# Changing a minibinder against a Rhizobiaceae acyl-CoA thioesterase

The target is an acyl-CoA thioesterase from Rhizobiaceae.

Target sequence: MHSFAYISYAEEALADFWAAHAPDMPLPAFGVSRVGCQLHRALQVGETVTTAVRVSKIGGKTAGFSILMERGTELVAEAEIVWAACNPDTGEPIPLPEDLRDWLYKYLE

Starting binder sequence: SHSASIEFEVPVVPLKAKSKKDGYSETKTFTREGIETVDGKTHRIRVTFTLSARLTKKGDLLQFLRVNRVEILDN

Predicted complex (target, then binder):
């Protein structure tokens, strides 16, 4: 049961992507609303992957991200993480701000 | 040669970062049904996971998910 490591790895990659690339504008709080992960093979001890983060879909209140985990040209695993914009006090979903949606479209795959 | 996939829905809930000094956050644990596919065969699963909040260096609130356990249901 090692699928947990790939989800956690994908979450850290997405967090790193956001820290590096998030626009300089007011941002909503984001919660995780859906997770998926497909594993093509397990990594061996000592193997590392490179990660590529893509925006995979944009909804009214959600942004979906695809995280590719590769070694050279081999796709080892692929995760999808969907964030929902929310009120941090209530957890209620809120619309993505329009300027943030526009920014996300620049990364849409 | 072996393929596997897992997917599940996650409740969007309020979580607060309770300490700005360490980025410490409130945590909550949930159990939800999901789907696992192994070599083309699909199973219902029960996923137990923990949500926590982190503040980024810029002060933005992001939730972080950790899977604790996956159990196969009747299939």

All structures here are models, and the effects on binding are computed estimates that no experiment has tested.

## S5T/Q63Y

On the binder's first strand, S5 rests against target Q38. On its fourth, Q63 lies against target G31 and shares a backbone hydrogen bond with target F30. With threonine and tyrosine in their places, the design ranks far below the starting binder, which remains the incumbent.

Y63 keeps glutamine's contacts, but T5 only grazes target C37 and Q38, and packing loosens elsewhere along the first strand. Either change could be responsible.

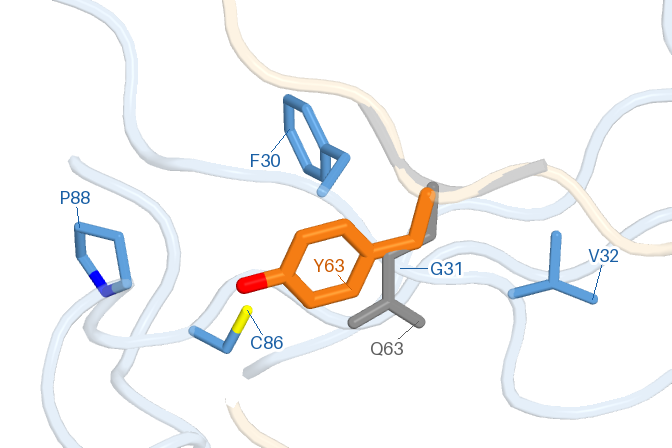
Q63Y, with the old side chain in gray, the new one in orange, and target F30, G31, V32, C86 and P88 in blue. Only one of the repeated predictions is pictured each time, with dashes for its possible hydrogen bonds; the description keeps to bonds found in a majority of the models.

## Q63M

Binder Q63, beside target F30 and G31, now changes alone to methionine. This design is predicted to bind much worse. Methionine preserves both the backbone bond and the packing, so the contacts do not explain the drop. Extra hydrophobicity alone is evidently not enough here.

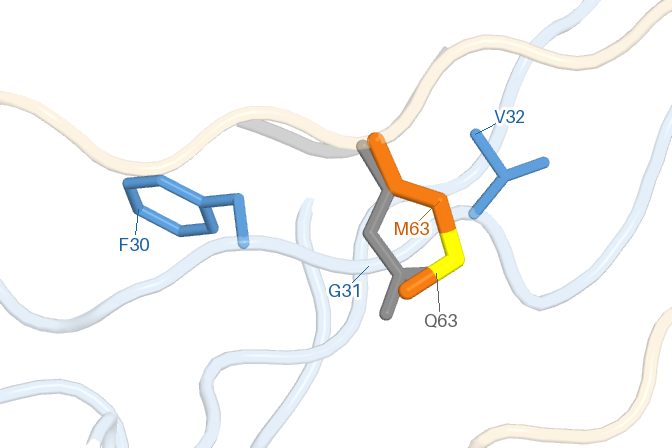
Q63M beside target F30, G31 and V32.

## N68D

N68, on the binder's fourth strand, just brushes target F4. Swapping it for aspartate, similar in shape but negatively charged, leaves the ranking about level, and the incumbent stays. D68 has no lasting contact with the target. Some other interactions disappear at little apparent cost, including the backbone bond from binder Q63 to target F30.

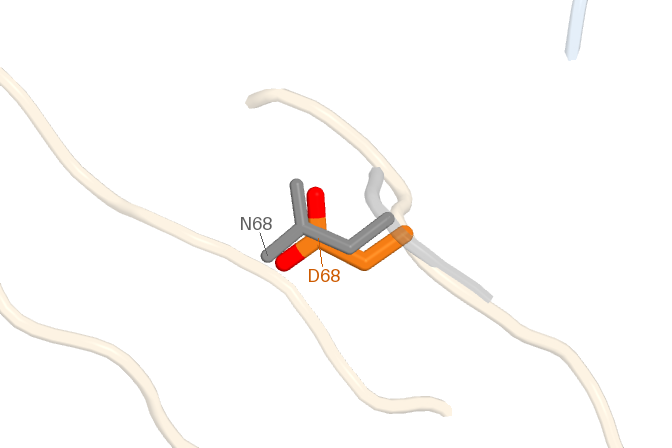
N68D, with no target residue close enough to show.

## R69F

Next door, binder R69 does not consistently touch the target. Replacing it with phenylalanine makes little difference to predicted binding, and the change is dropped. The ring finds no regular partner either, which probably explains why such different chemistry matters so little.

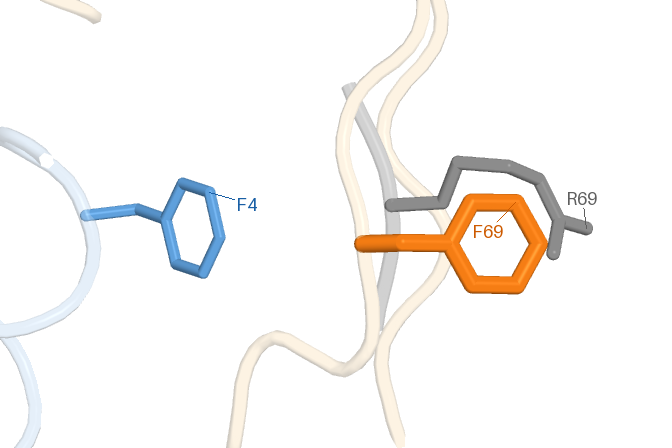
R69F with target F4.

## F30L/N68E

The binder's own F30, on its second strand and without a stable target contact, becomes leucine, while N68, which skims target F4, becomes glutamate. The pair comes out ahead in the prediction and becomes the incumbent.

Neither new side chain engages the target. Binder A4 gains a hydrogen bond from its backbone to target Q38, while binder V10 and V12 lose touch with target R34 and A84, respectively. The benefit may be indirect, and cannot be assigned to either change alone.

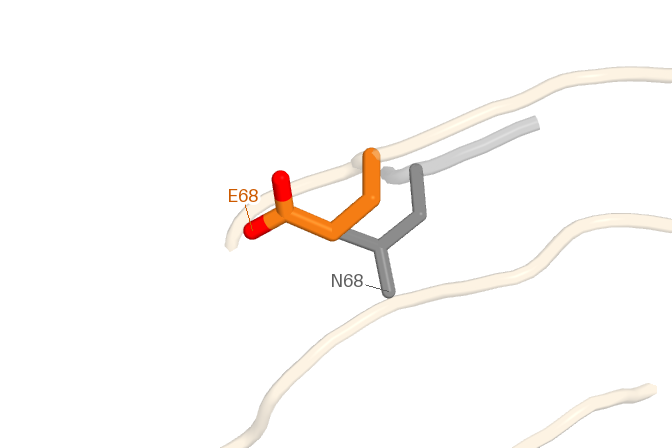
N68E, with no target residue near enough to draw.

## Q63P

In the new incumbent, binder Q63 still touches target G31 and bonds to the backbone of target F30. Proline here is predicted to boost binding, and is carried forward with F30L/N68E.

The ring nestles against target F30, G31, V32 and W83, and binder F64 now reaches target E12. Proline has no backbone NH to donate, and the bond to target F30 disappears, as does the one from binder L61. Binder L61 and L62 also give up some packing. The likely explanation is that fitting a compact, rigid ring into this hydrophobic patch outweighs those losses.

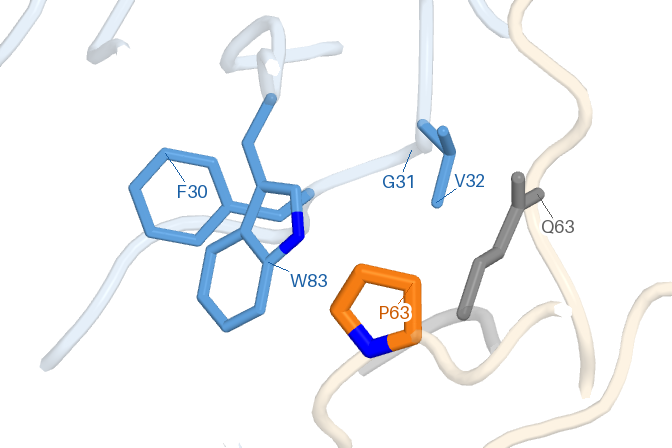
Q63P among target F30, G31, V32 and W83.

## E9D/F49V

Binder E9, on the first strand, lies along target R34 and forms a salt bridge with it. Binder F49, on the third, has no regular target partner. Shrinking them to aspartate and valine gives a design that roughly ties the incumbent and is not kept. D9 loses the packing but retains the salt bridge, perhaps the more important interaction, and V49 stays out of contact.

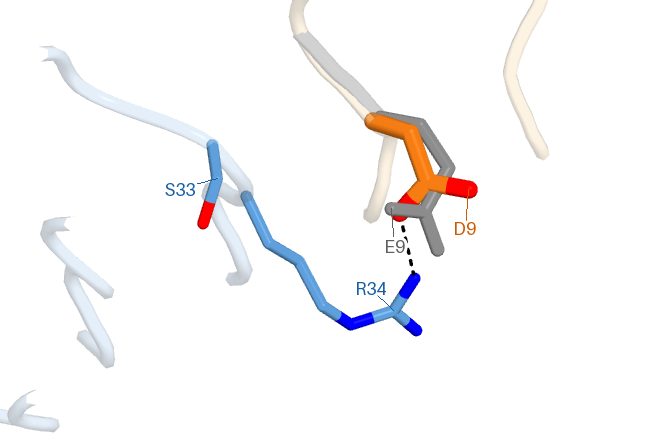
E9D next to target S33 and R34.

## L65T

L65, on the binder's fourth strand, sits against target V32 and V35, with its backbone hydrogen-bonded to target E11. Changing it to threonine is predicted to diminish binding sharply.

T65 keeps the backbone bond and adds a side-chain bond to E11, but no longer reaches V32. Other contacts shift too, with binder L51 now touching that valine. A polar bond seems a poor exchange for leucine's broader hydrophobic cover.

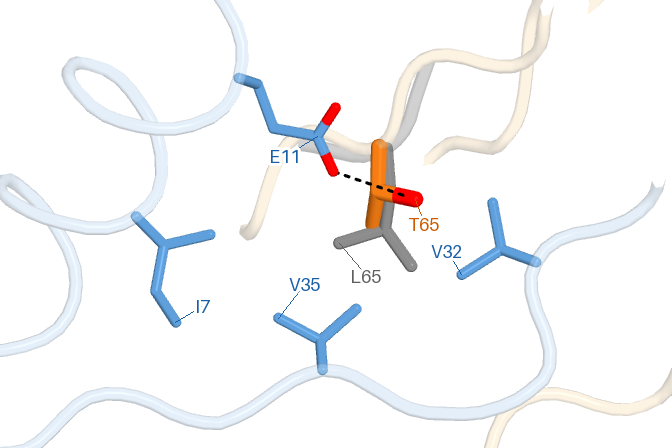
L65T with target I7, E11, V32 and V35.

## E9D

This design changes only binder E9, which both leans on target R34 and pairs with its charge. Aspartate scores about even with the incumbent, so glutamate stays. Again the salt bridge survives without the packing, suggesting that the acid's exact length is unimportant.

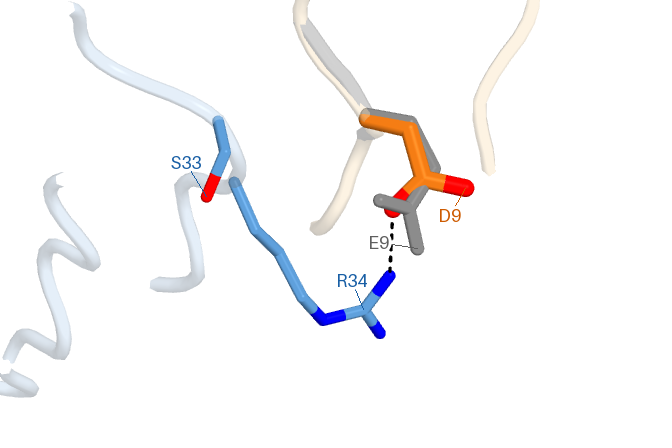
E9D alongside target S33 and R34.

## E9D/L65T

Here binder E9, the partner of target R34, becomes aspartate, and binder L65, which spans target V32 and V35, becomes threonine. The combination scores below the incumbent.

D9 holds its salt bridge, and T65 again bonds to target E11, this time touching V32 but missing V35. Since E9D alone is neutral, threonine is the likely cause: in neither design does it cover both valines.

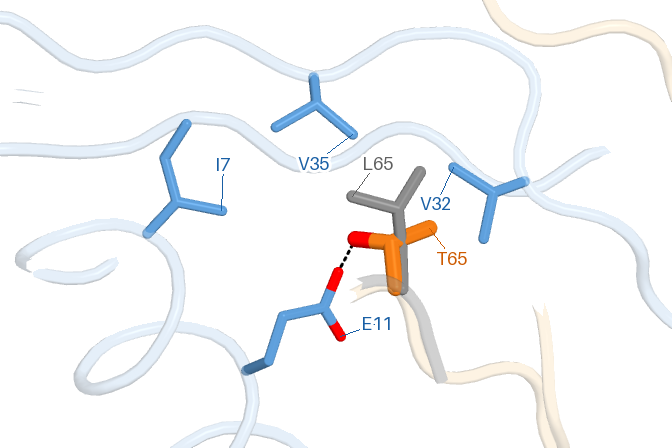
L65T near target I7, E11, V32 and V35.

## R46T/P63Q

Binder R46, a third-strand residue with no persistent target contact, becomes threonine. Binder P63, seated against target F30, G31, V32 and W83, returns to glutamine. The design ranks lower.

T46 remains unengaged. The backbone bonds from binder positions 61 and 63 to target F30 come back, but glutamine misses V32 and W83. That fits the idea that proline's packing is worth more than those bonds, although R46T may contribute.

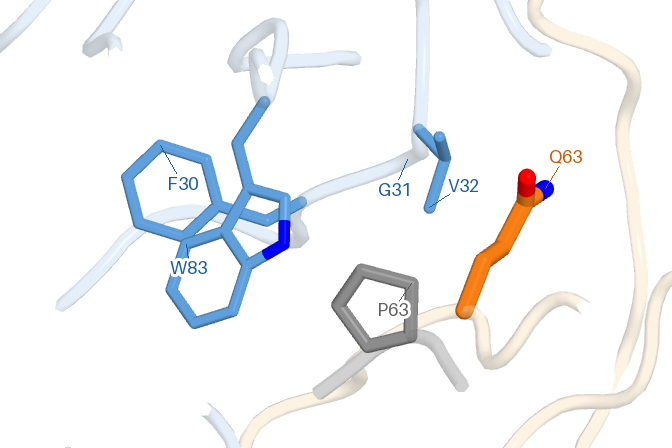
P63Q with target F30, G31, V32 and W83.

## S5M/F64Y

Binder S5 touches target Q38, and binder F64 lies against E11 and E12 on a target helix. With methionine and tyrosine in these spots, predicted binding is essentially unchanged, and the incumbent holds. Both residues keep the old contacts, and the tyrosine adds a hydrogen bond to E12. That bond may do little more than replace one to water.

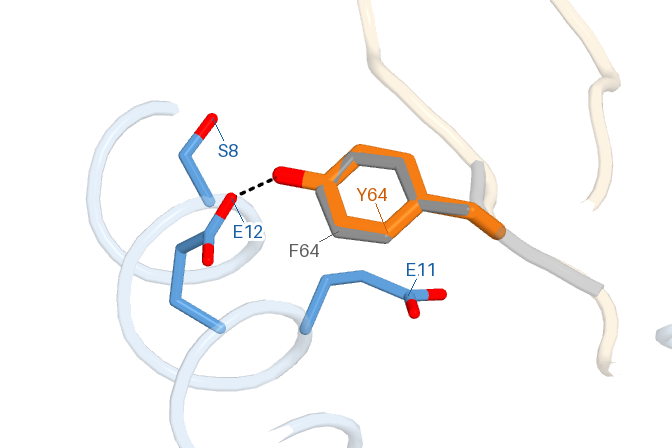
F64Y beside target S8, E11 and E12.

## K57P

K57 sits in a binder loop and makes no sustained contact with the target. A proline there ranks about the same and is not adopted. P57 meets target A19 and binder F64 reaches target A15, but hydrogen bonds from binder K58 to target P23 and from binder L65 to target E11 are lost. Gains and losses may cancel.

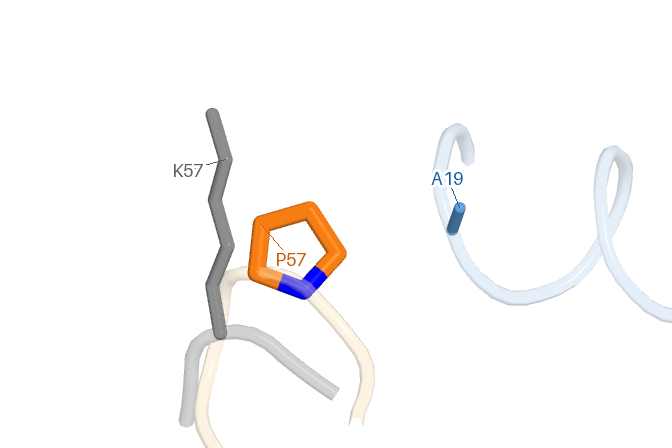
K57P next to target A19.

## I45V

I45, on the binder's third strand, has no dependable target contact. Trimming it to valine leaves the prediction level and the incumbent in place. V45 is equally uninvolved, and both side chains suit a strand. Binder I6 loses its packing against target C37, with no evident penalty.

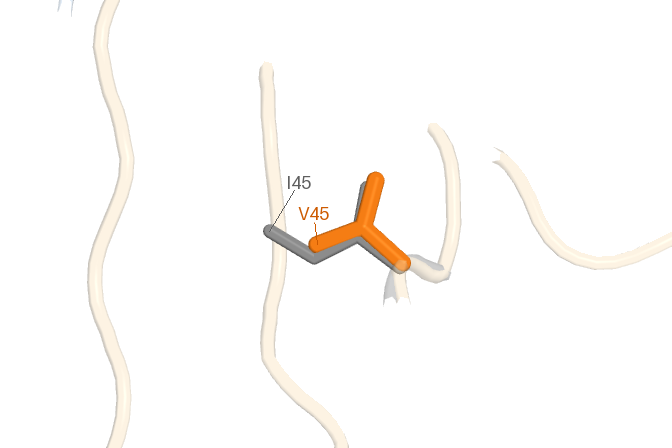
I45V, with no target residue within drawing distance.

## R69K

Binder R69, still without a regular partner on the target, changes to lysine. The design scores on a par with the incumbent and is set aside. Lysine keeps the positive charge and also stays clear of the target, so the interface probably notices little.

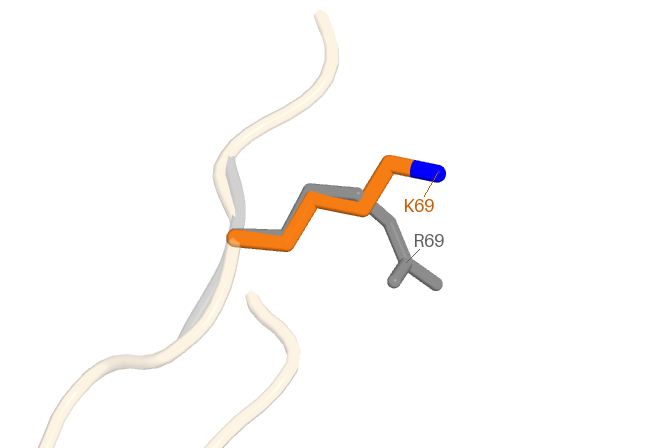
R69K, with no target residue close enough to appear.

## P63I/V70W

Isoleucine replaces binder P63 in the patch around target V32 and W83, while tryptophan replaces binder V70, which touches target F4. This design comes out far behind in the prediction.

I63 restores the backbone bond to target F30 but presses only against G31, so another hydrophobic residue fails to reproduce proline's fit. W70 still meets F4 and gains no new partner, while contacts in and near the binder's first strand drop away. Losing proline probably hurts, though tryptophan's bulk could share the blame.

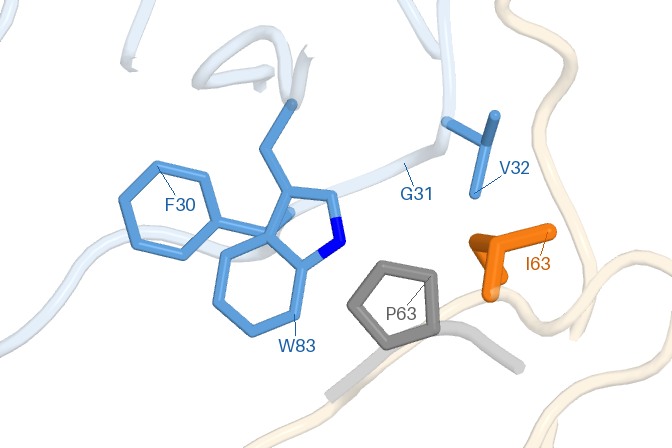
P63I among target F30, G31, V32 and W83.

## I6N

On the binder's first strand, I6 pairs with the backbone of target C37 and rests its side chain against that residue. With asparagine instead, the design is predicted to bind worse.

N6 keeps the backbone bond, hydrogen-bonds to target S3 and touches target F4, but loses the packing against C37. That contact also vanishes in some neutral designs, so the cost may lie more in partly burying a polar amide or giving up a good strand former.

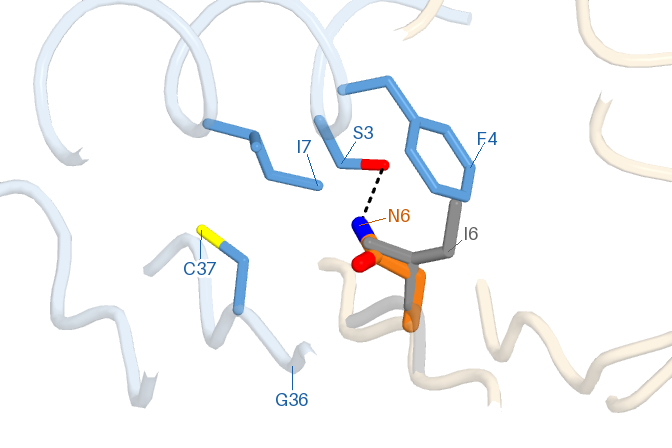
I6N with target S3, F4, I7, G36 and C37.

## H2N/P63Q

H2, near the binder's N-terminus, lightly brushes target L39 through A42 and becomes asparagine. Binder P63, tucked against target F30, G31, V32 and W83, becomes glutamine. Together they score below the incumbent.

N2 makes only glancing contact. Q63 recovers the backbone bond but misses V32 and W83, and binder F64 slips off target E11 and E12. Both designs containing P63Q fall behind with different companion changes, which points to the loss of proline.

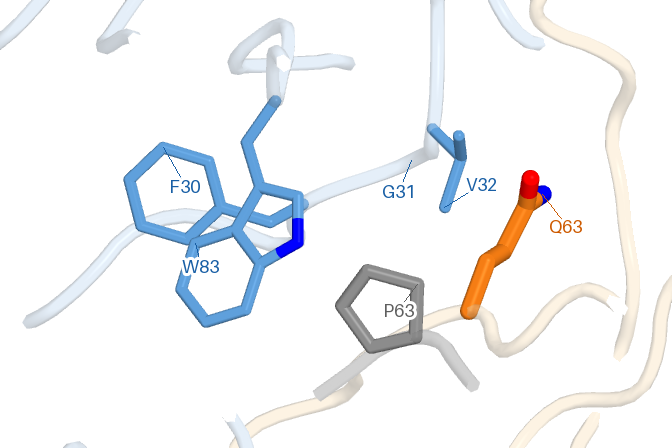
P63Q beside target F30, G31, V32 and W83.

## R66L/V67I

On the binder's fourth strand, R66 grazes target S8, and V67 sits against target F4 and I7. Leucine and isoleucine in their places rank about level with the incumbent, which stays. L66 remains marginal and I67 keeps valine's partners, while binder L65 loses contact with target V35. The added hydrophobic surface seems to find nothing new to cover.

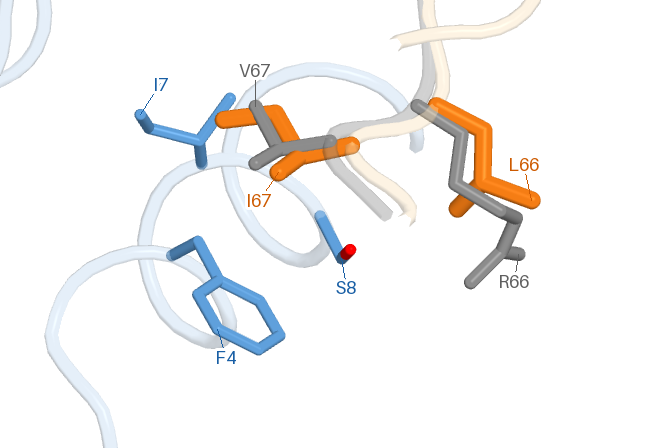
R66L and V67I with target F4, I7 and S8.

## F30L/Q63P/N68E and what the target wants

The best design overall carries F30L/Q63P/N68E. It ranks far above the starting binder, and its interface is predicted with confidence.

Final binder sequence: SHSASIEFEVPVVPLKAKSKKDGYSETKTLTREGIETVDGKTHRIRVTFTLSARLTKKGDLLPFLRVERVEILDN

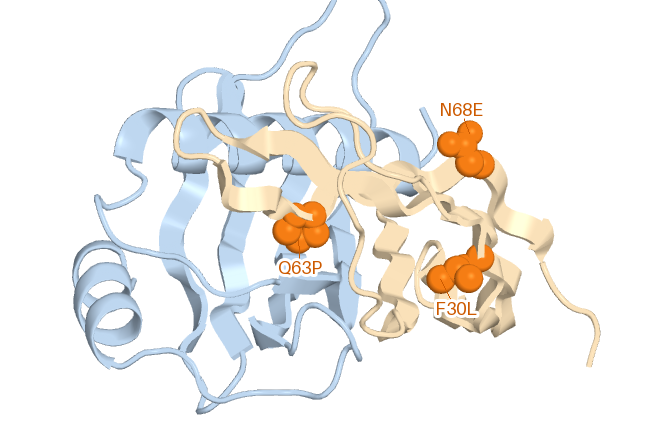
The whole final complex, with the target in pale blue, the binder in pale orange and the side chains that differ from the start as orange spheres.

The predictions favor a binder whose first strand pairs with a target strand, with backbone bonds from binder A4, I6, F8 and V10 to target L39, C37, V35 and S33. Along that strand, they prefer hydrophobic isoleucine to asparagine at position 6. Acids at binder positions 7 and 9 meet target R34, and glutamate or aspartate serves at 9.

On the binder's fourth strand, the predictions favor well-fitted hydrophobic side chains over extra hydrogen bonds. Proline at 63 reaches target V32 and W83, and leucine at 65 spans target V32 and V35. Around them, binder L62 meets target W18 and W83, an aromatic ring at 64 lies against target E11 and E12, and valine or isoleucine at 67 covers target F4 and I7. Binder F30L/N68E is favored as a pair, for reasons the contacts leave unclear.

The changes to avoid, by these predictions, are methionine at 63, threonine at 65 and asparagine at 6. Tyrosine, isoleucine or a return to glutamine at 63, threonine at 5 and tryptophan at 70 are also suspect, though each is tried only alongside another change.